Researcher: The target is an 8-oxo-dGTP diphosphatase from Acholeplasmataceae, possibly a single domain, and the binder is an 85-residue minibinder.

Target: MMNQKTVLIYIEKDNHYLLIHKRKADMNQNKYMGVGGKIEPNETAFDAAIRETYEETGLTIKPIYKGNIYFHSFEYTEQMILFKATEYSGEIKESDEGELTWVPKDKLRDLPMWEGDYYFLAKIDELKPFEMHLYYEGDKLVRVK

Starting binder: DFPSLTKEESDEAIELQIELSEEAEEILDEALEEAEAGNYTAEEIQEIYDKAKEKIKKLLEEMVSGVSPSVASFLKSYFFANFTN

The two are predicted to dock like this:
């Protein structure tokens, strides 16, 4: 059983999220999502959130902890530590990970996204951190808990 | 700049953010109940919420008095993001 720890970050400004449109030929190809990546050894989740955001966007954020999203697909599990940021500095610099796009919150449903992402994004503005489990079979979300 | 937290500080920061968020929610729920119980003007409703935010700020001030500068900075950043305009 694989158990991976990652960070996932949504930067918000003026009722928009900064999303990355994945171009790489992997399971995420053509999907829009928050920026993020694996937590490195001896790195806190906060350190990872700041580093991954800078690497993928050029922005320096003040991350706000929002909780844990547990992704389950067959034998694979991943703990995605969720952050939101409304304070940031710097200028956007594109990376090879994909194209960055400011997306209005009310237009998220018009984008190719992992279905489970809509569930935790519906809760990301709550004051209290939360936990959520997303169960997938291939691309199909089969259970949310 | 956002502080660099040790692993122990990161755990403490998360615990205290959760505590602050729970207390703040209770304070805001009470403010909502007060605002809905009366026939208040928009200015009076704003005053109710301003008082609630001041209560949350005082709670923050108590929390940060007992923690490292890095944890304090984290909690203040959280407060700024959620409770100031």
């Amino acid at each position: 059983m694989m158990n991976q720890k990652t960070v996932l970050i949504y930067i918000e400004k003026d009722n928009h999220y900064l999303l990355i449109h994945k171009r790489k030929a992997d399971m995420n190809q053509n999907k829009y999502m928050g920026v993020g990546g694996k937590i490195e050894p001896n790195e806190t989740a906060f350190d990872a959130a700041i580093r991954e955001t800078y690497e993928e966007t050029g922005l320096t954020i003040k991350p706000i902890y929002k909780g844990n999203i547990y992704f389950h697909s067959f034998e694979y599990t991943e703990q995605m530590i969720l952050f939101k940021a409304t304070e940031y500095s710097g200028e956007i610099k594109e990376s090879d990970e994909g194209e960055l796009t400011w997306v209005p919150k009310d237009k998220l449903r018009d984008l190719p996204m992992w279905e489970g992402d809509y569930y935790f994004l519906a809760k990301i503005d709550e004051l209290k951190p939360f936990e959520m489990h997303l169960y997938y079979e291939g691309d199909k979300l089969v259970r949310v808990k | 700049d956002f502080p660099s937290l040790t692993k122990e500080e990161s755990d403490e920061a998360i615990e205290l953010q959760i505590e602050l968020s729970e207390e703040a929610e209770e304070i805001l729920d009470e403010a909502l109940e007060e605002a809905e119980a009366g026939n208040y003007t928009a200015e009076e409703i704003q005053e109710i919420y301003d008082k609630a935010k001041e209560k949350i700020k005082k709670l923050l001030e108590e929390m940060v008095s007992g923690v490292s500068p890095s944890v304090a900075s984290f909690l203040k950043s959280y407060f700024f993001a959620n409770f100031t305009n």

What is the site like?

Modeller: It includes the target's helical F46, D47 and I50, strand residues I64 and Y65, and loop residues such as T44, K62, P63, E87 and L127 to P129. The binder meets it with its opening loop and first and third helices. All structures and effects here come from comparing computed models, not from measurement.

Researcher: What does E25Q/Y78F do?

Modeller: Predicted affinity is higher, and this becomes the working design. Q25 gives up a salt bridge to target K128 but still rests against it. F78, lacking the hydroxyl, keeps target I64 and adds L127. A nonpolar ring plausibly suits those aliphatic neighbours, though neither swap is isolated.

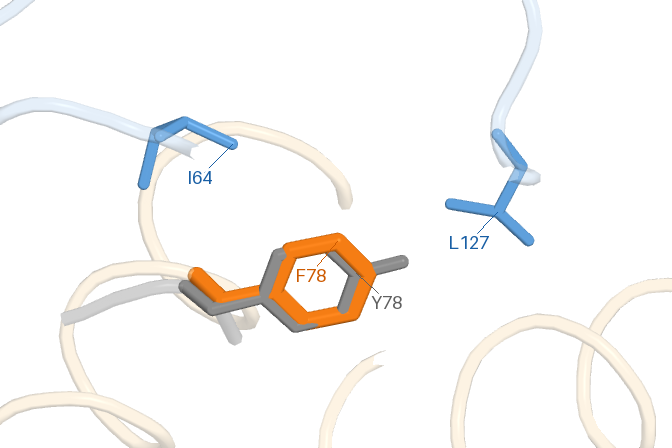
Y78F beside target I64 and L127, with the old side chain gray, the new one orange and target residues blue. In every panel, a dashed line is a polar contact in that particular model; only those that persist from model to model count as bonds in the text.

Researcher: And I18L/F80N?

Modeller: Predicted binding is weaker, so we keep neither. L18 meets target P129 as isoleucine does, while the smaller N80 only grazes target E87, where phenylalanine packs. The lost contact may matter, but so may leucine's different branching.

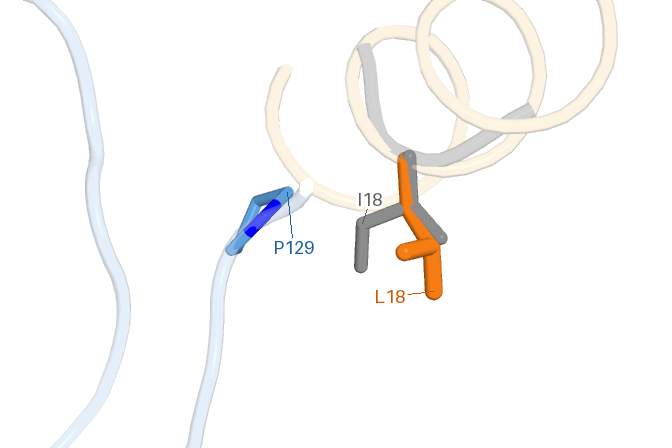
I18L next to target P129.

Researcher: How about L5N/E22Q?

Modeller: The pair is predicted to be neutral and is left out. N5 trades packing on target F46 for a hydrogen bond to target T44, perhaps an even exchange. Binder position 22 hardly reaches target K128 either way.

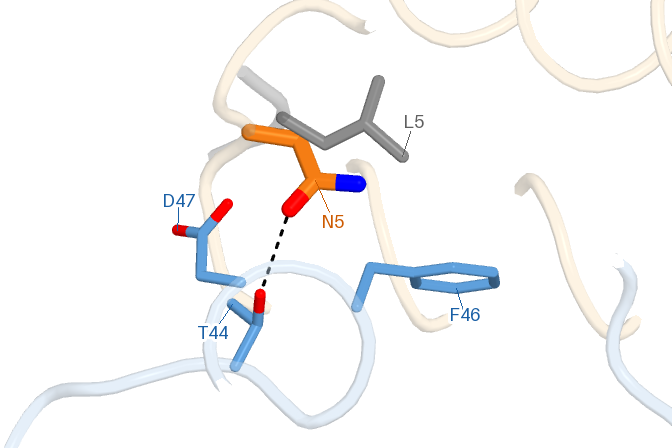
L5N with target T44, F46 and D47.

Researcher: What about S4K/L5M?

Modeller: Predicted binding is stronger, and both join the working design. Serine barely reaches target D47, whereas the long, positive K4 forms a salt bridge with it. M5 preserves leucine's contact with target F46. The charge pair is the likelier explanation, though methionine may contribute.

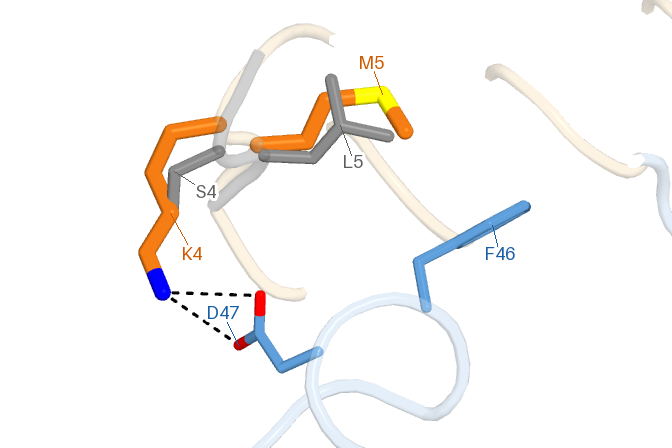
S4K and L5M with target F46 and D47.

Researcher: And I14Y/S77K?

Modeller: Predicted affinity is far lower, and the variant is dropped. It has no reliable placement, so its contacts cannot be read. In the working design, I14 lies against target F46 and Y65, and S77 skims target K62, I64 and E87. Either larger residue might crowd the interface.

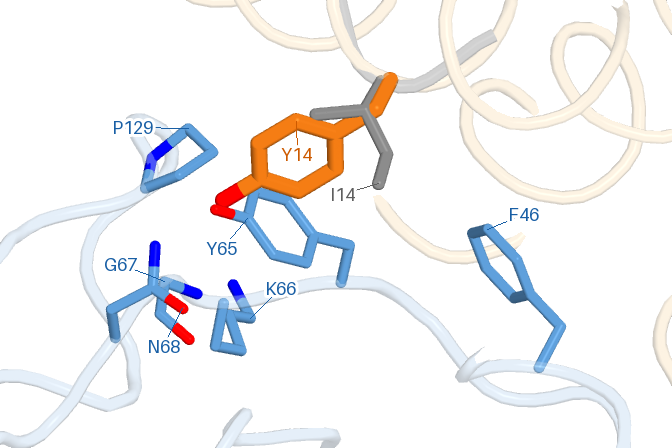
I14Y overlaid on the earlier design's pose, near target F46, Y65 and P129.

Researcher: What happens with S10W/A81I?

Modeller: This is predicted to be deleterious, so we pass over it. W10 extends beyond serine's partners, target T44 and F46, to the target's A45, Y65 and F83. I81 adds target T86 to I64. But the binder loses K4's salt bridge, I14's contact with target F46 and I18's with target P129. Added bulk seems to displace existing contacts.

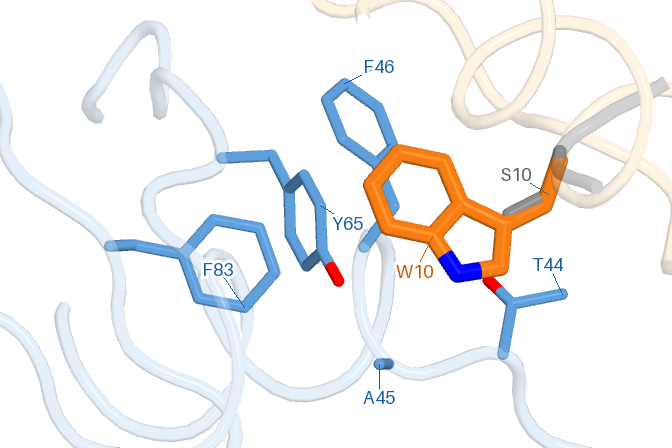
S10W among the target's T44, A45, F46, Y65 and F83.

Researcher: And F74Y, in the third helix?

Modeller: The swap is predicted to be beneficial and enters the working design. The ring stays on target F46 and now also meets I64, while the side chain hydrogen-bonds to the backbone of target Y65. Binder A81 loses its contact with I64. As the only change, the added hydroxyl earns the credit, probably because it finds a polar partner beside a hydrophobic patch.

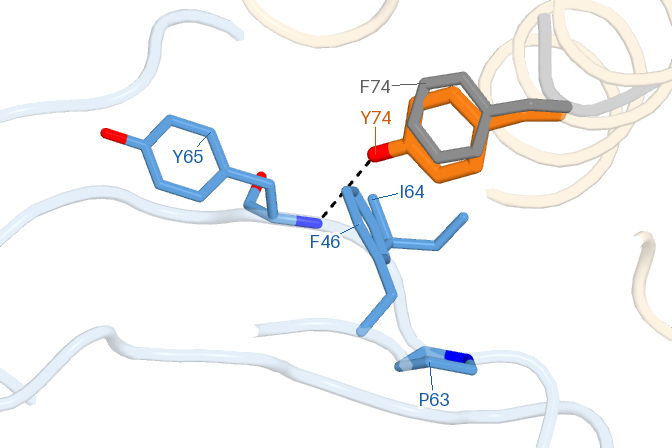
F74Y with target F46, P63, I64 and Y65.

Researcher: What does D1S do?

Modeller: Predicted affinity is essentially unchanged, and D1 stays. Both residues only brush target K62, so this terminal charge appears to contribute little.

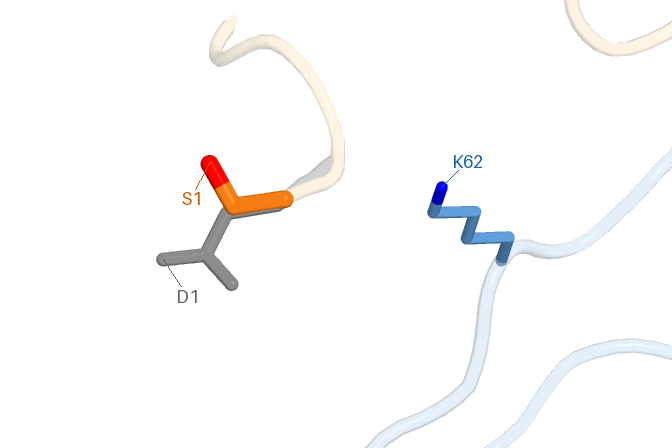
D1S near target K62.

Researcher: And S10I/Y74M?

Modeller: Predicted binding is much weaker, and both are discarded. I10 keeps target T44 and F46. M74 retains F46 but loses target I64 and the bond to Y65's backbone. Binder I14, Q17 and Q25 also lose packing, despite a new hydrogen bond from S21 and A81's return to I64. Removing the tyrosine is a plausible cause, though I10 may share it.

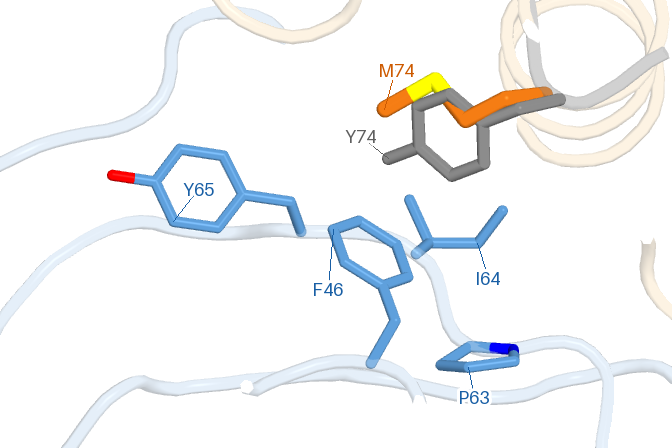
Y74M with target F46, P63, I64 and Y65.

Researcher: How does D1N/S10N fare?

Modeller: Predicted affinity is lower, so the working design stands. N1 only skims target K62 and S89. N10 keeps serine's contacts and adds a hydrogen bond to target T44, so the contacts don't explain the decline. The indifference to D1S points tentatively to position 10.

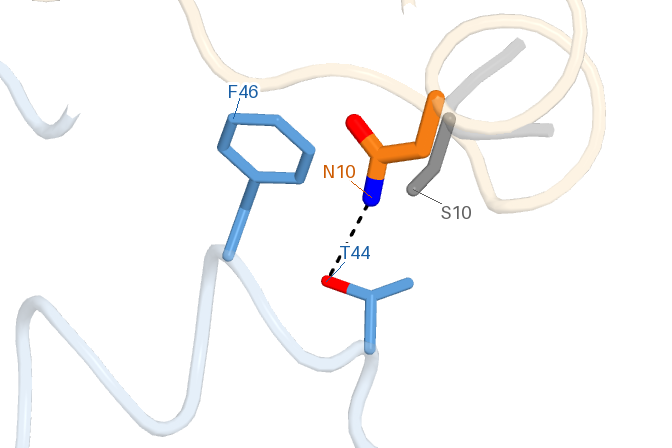
S10N beside target T44 and F46.

Researcher: What about Q25E/F78D?

Modeller: The combination is predicted to be deleterious and is not kept. E25 shifts from target K128 to L127, and binder E22 forms a salt bridge with K128. D78 keeps target I64 but loses L127. A charge against hydrophobic side chains is probably costly, though the reversion at 25 is mixed in.

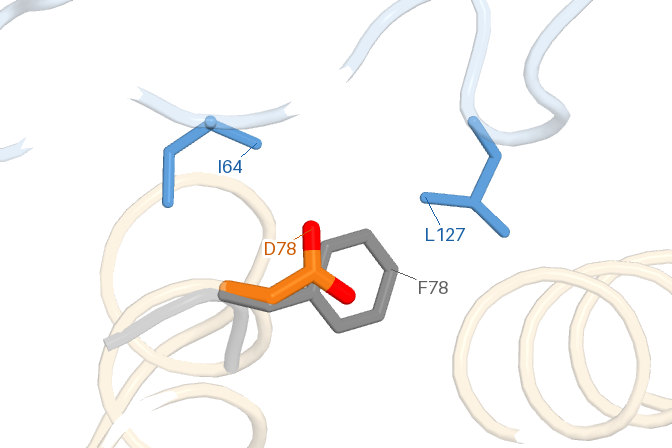
F78D with target I64 and L127.

Researcher: And K7R?

Modeller: Predicted binding is about the same, so K7 remains. Lysine hardly meets target T44, while arginine hydrogen-bonds to the backbone of target E43. A bond at the edge may gain little over bonding to water.

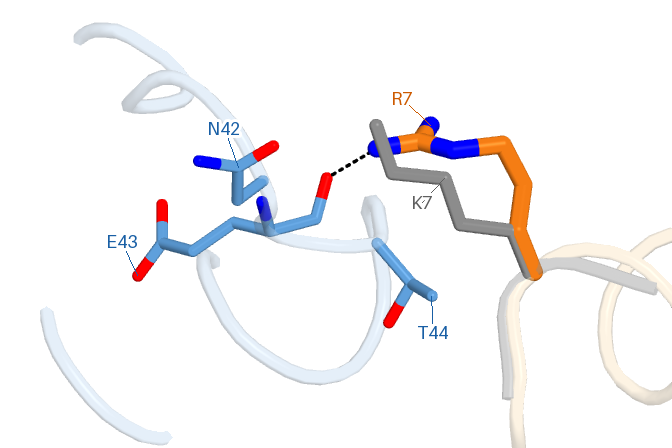
K7R near target N42, E43 and T44.

Researcher: What about K7P?

Modeller: It is predicted to be neutral too, and is not adopted. P7 packs against target T44. Proline often disrupts helices, but may be tolerated so near the start of one.

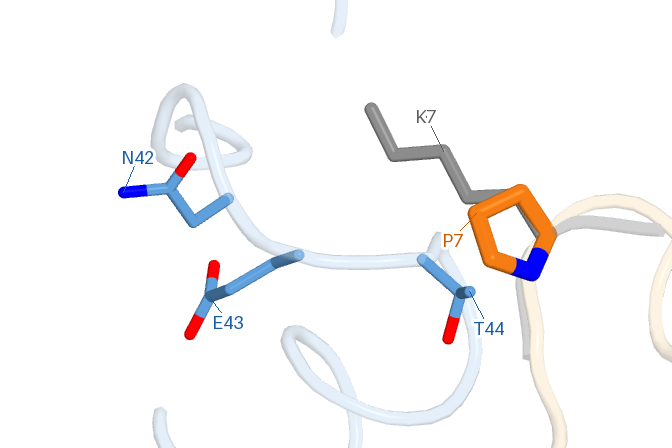
K7P near target N42, E43 and T44.

Researcher: And I18P/F83S?

Modeller: Predicted affinity is much lower, and we drop both. P18 largely loses target P129, and binder S83 leaves target L127 with no lasting replacement. Binder Q25, F80 and N82 lose contacts, while Q17, S21 and E22 gain some. A mid-helix proline and the loss of a ring could each unsettle this end.

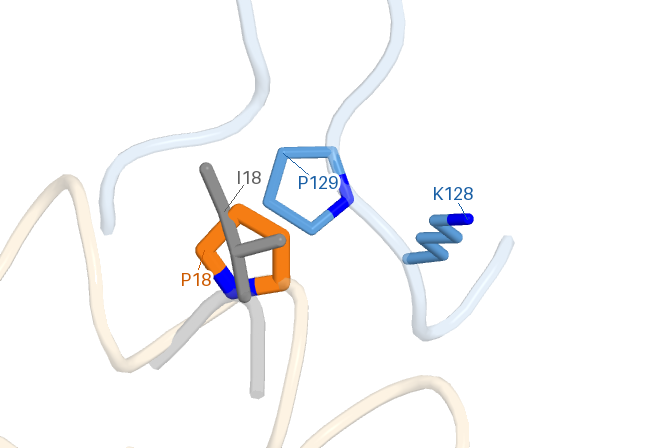
I18P beside target K128 and P129.

Researcher: What does F80K do?

Modeller: The predicted effect is negligible, so F80 stays. Packing against target E87 becomes a salt bridge with it. Either way of engaging that glutamate seems to serve.

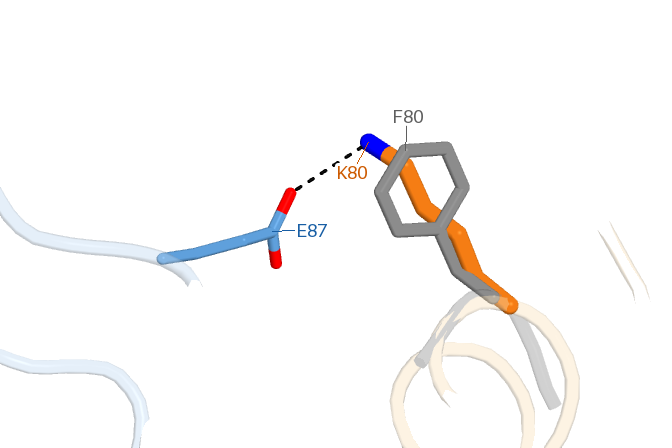
F80K next to target E87.

Researcher: And D1E/S21W?

Modeller: Predicted binding is far weaker, and neither carries forward. E1 remains marginal near target K62. W21 touches target L127 and K128 as serine does, but binder Q25 loses K128 and F78 loses L127. The large ring may wedge those neighbours away.

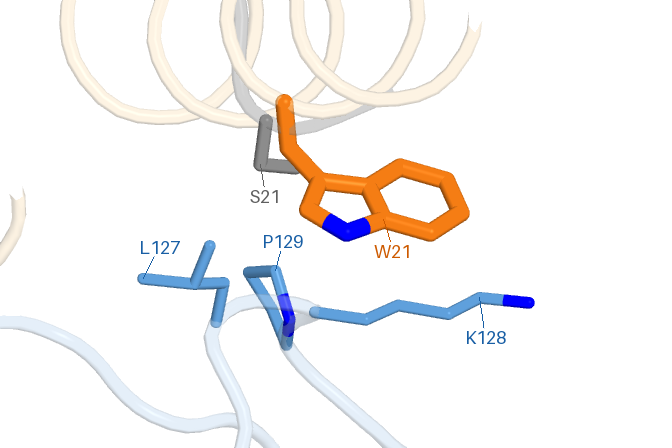
S21W with target L127, K128 and P129.

Researcher: How about E22D/L28I?

Modeller: Predicted affinity hardly moves, and the working design is unchanged. D22 gains a salt bridge to target K128, which glutamate only grazes, and binder position 28 stays at the fringe of target L127. An exposed charge pair may be worth little here.

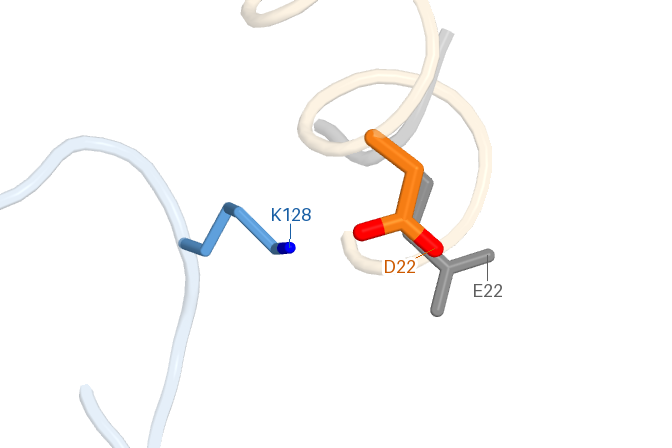
E22D beside target K128.

Researcher: And F83Y in the binder?

Modeller: That is predicted to be deleterious, so phenylalanine stays. It packs against target L127, whereas tyrosine barely reaches it. Unlike at binder position 74, the hydroxyl has no evident partner and may draw the ring away.

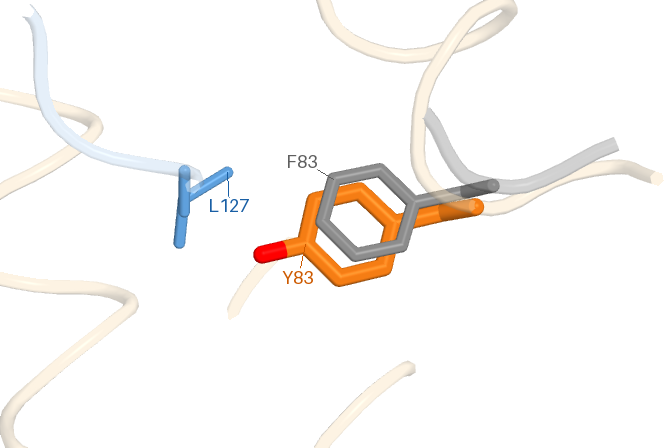
The binder's F83Y near target L127.

Researcher: What about F2M/S21Y?

Modeller: Predicted binding is much weaker, and the variant is set aside. F2 spans target F46, I50, K62 and P63, while M2 keeps only P63, and binder S10 loses target T44. Y21 retains target L127 and K128, but binder Q25 and F78 lose the same contacts as with W21. That repetition suggests crowding at 21, though the missing ring at 2 may also hurt.

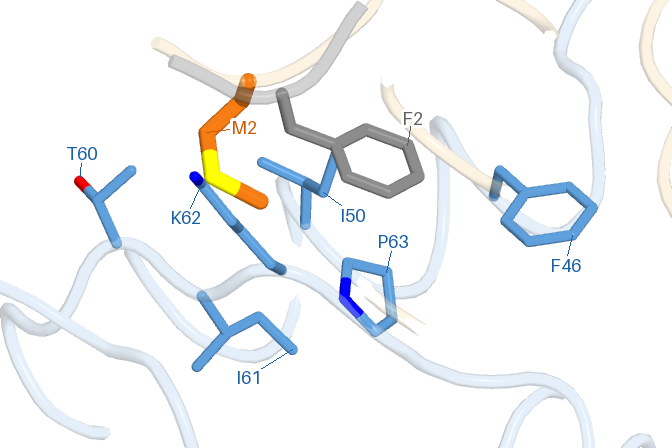
F2M with target F46, I50, K62 and P63.

Researcher: Which design is best overall?

Modeller: The one carrying S4K/L5M/E25Q/F74Y/Y78F. Its predicted affinity is far higher than the starting binder's, and its interface is modelled with confidence.

Final binder: DFPKMTKEESDEAIELQIELSEEAQEILDEALEEAEAGNYTAEEIQEIYDKAKEKIKKLLEEMVSGVSPSVASYLKSFFFANFTN

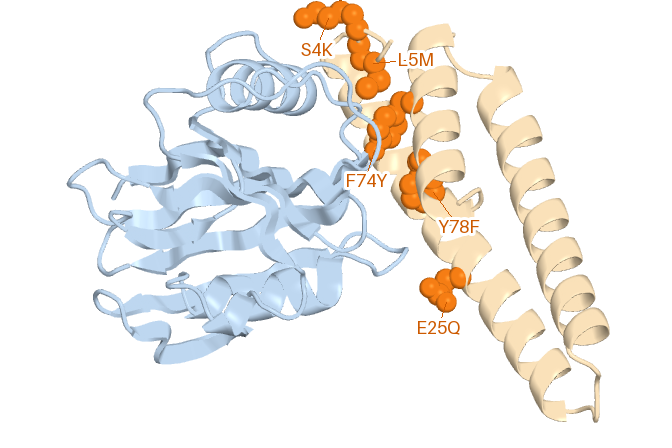
The final complex, with the target pale blue, the binder pale orange and side chains that differ from the start as orange spheres.

Researcher: So what does this target want from a binder?

Modeller: The predictions favor nonpolar cover for two patches. Binder F2, M5, I14 and Y74 gather around target F46, while F78 and F83 meet target L127, with I18 on nearby P129. Polar groups fit at particular places: Y74 and Q17 bond to the backbone of target Y65, and K4 pairs with target D47. Single swaps give the firmest preferences, tyrosine over phenylalanine at binder position 74 and the reverse at 83.

Paired swaps suggest keeping binder positions 10 and 21 small, and avoiding a charge at 78, proline at 18 or extra bulk at 14 and 77. Binder positions 1, 7, 22 and 28 look more permissive, and 80 accepts phenylalanine or lysine. An added contact often brings no predicted gain, particularly when it costs the packing around it.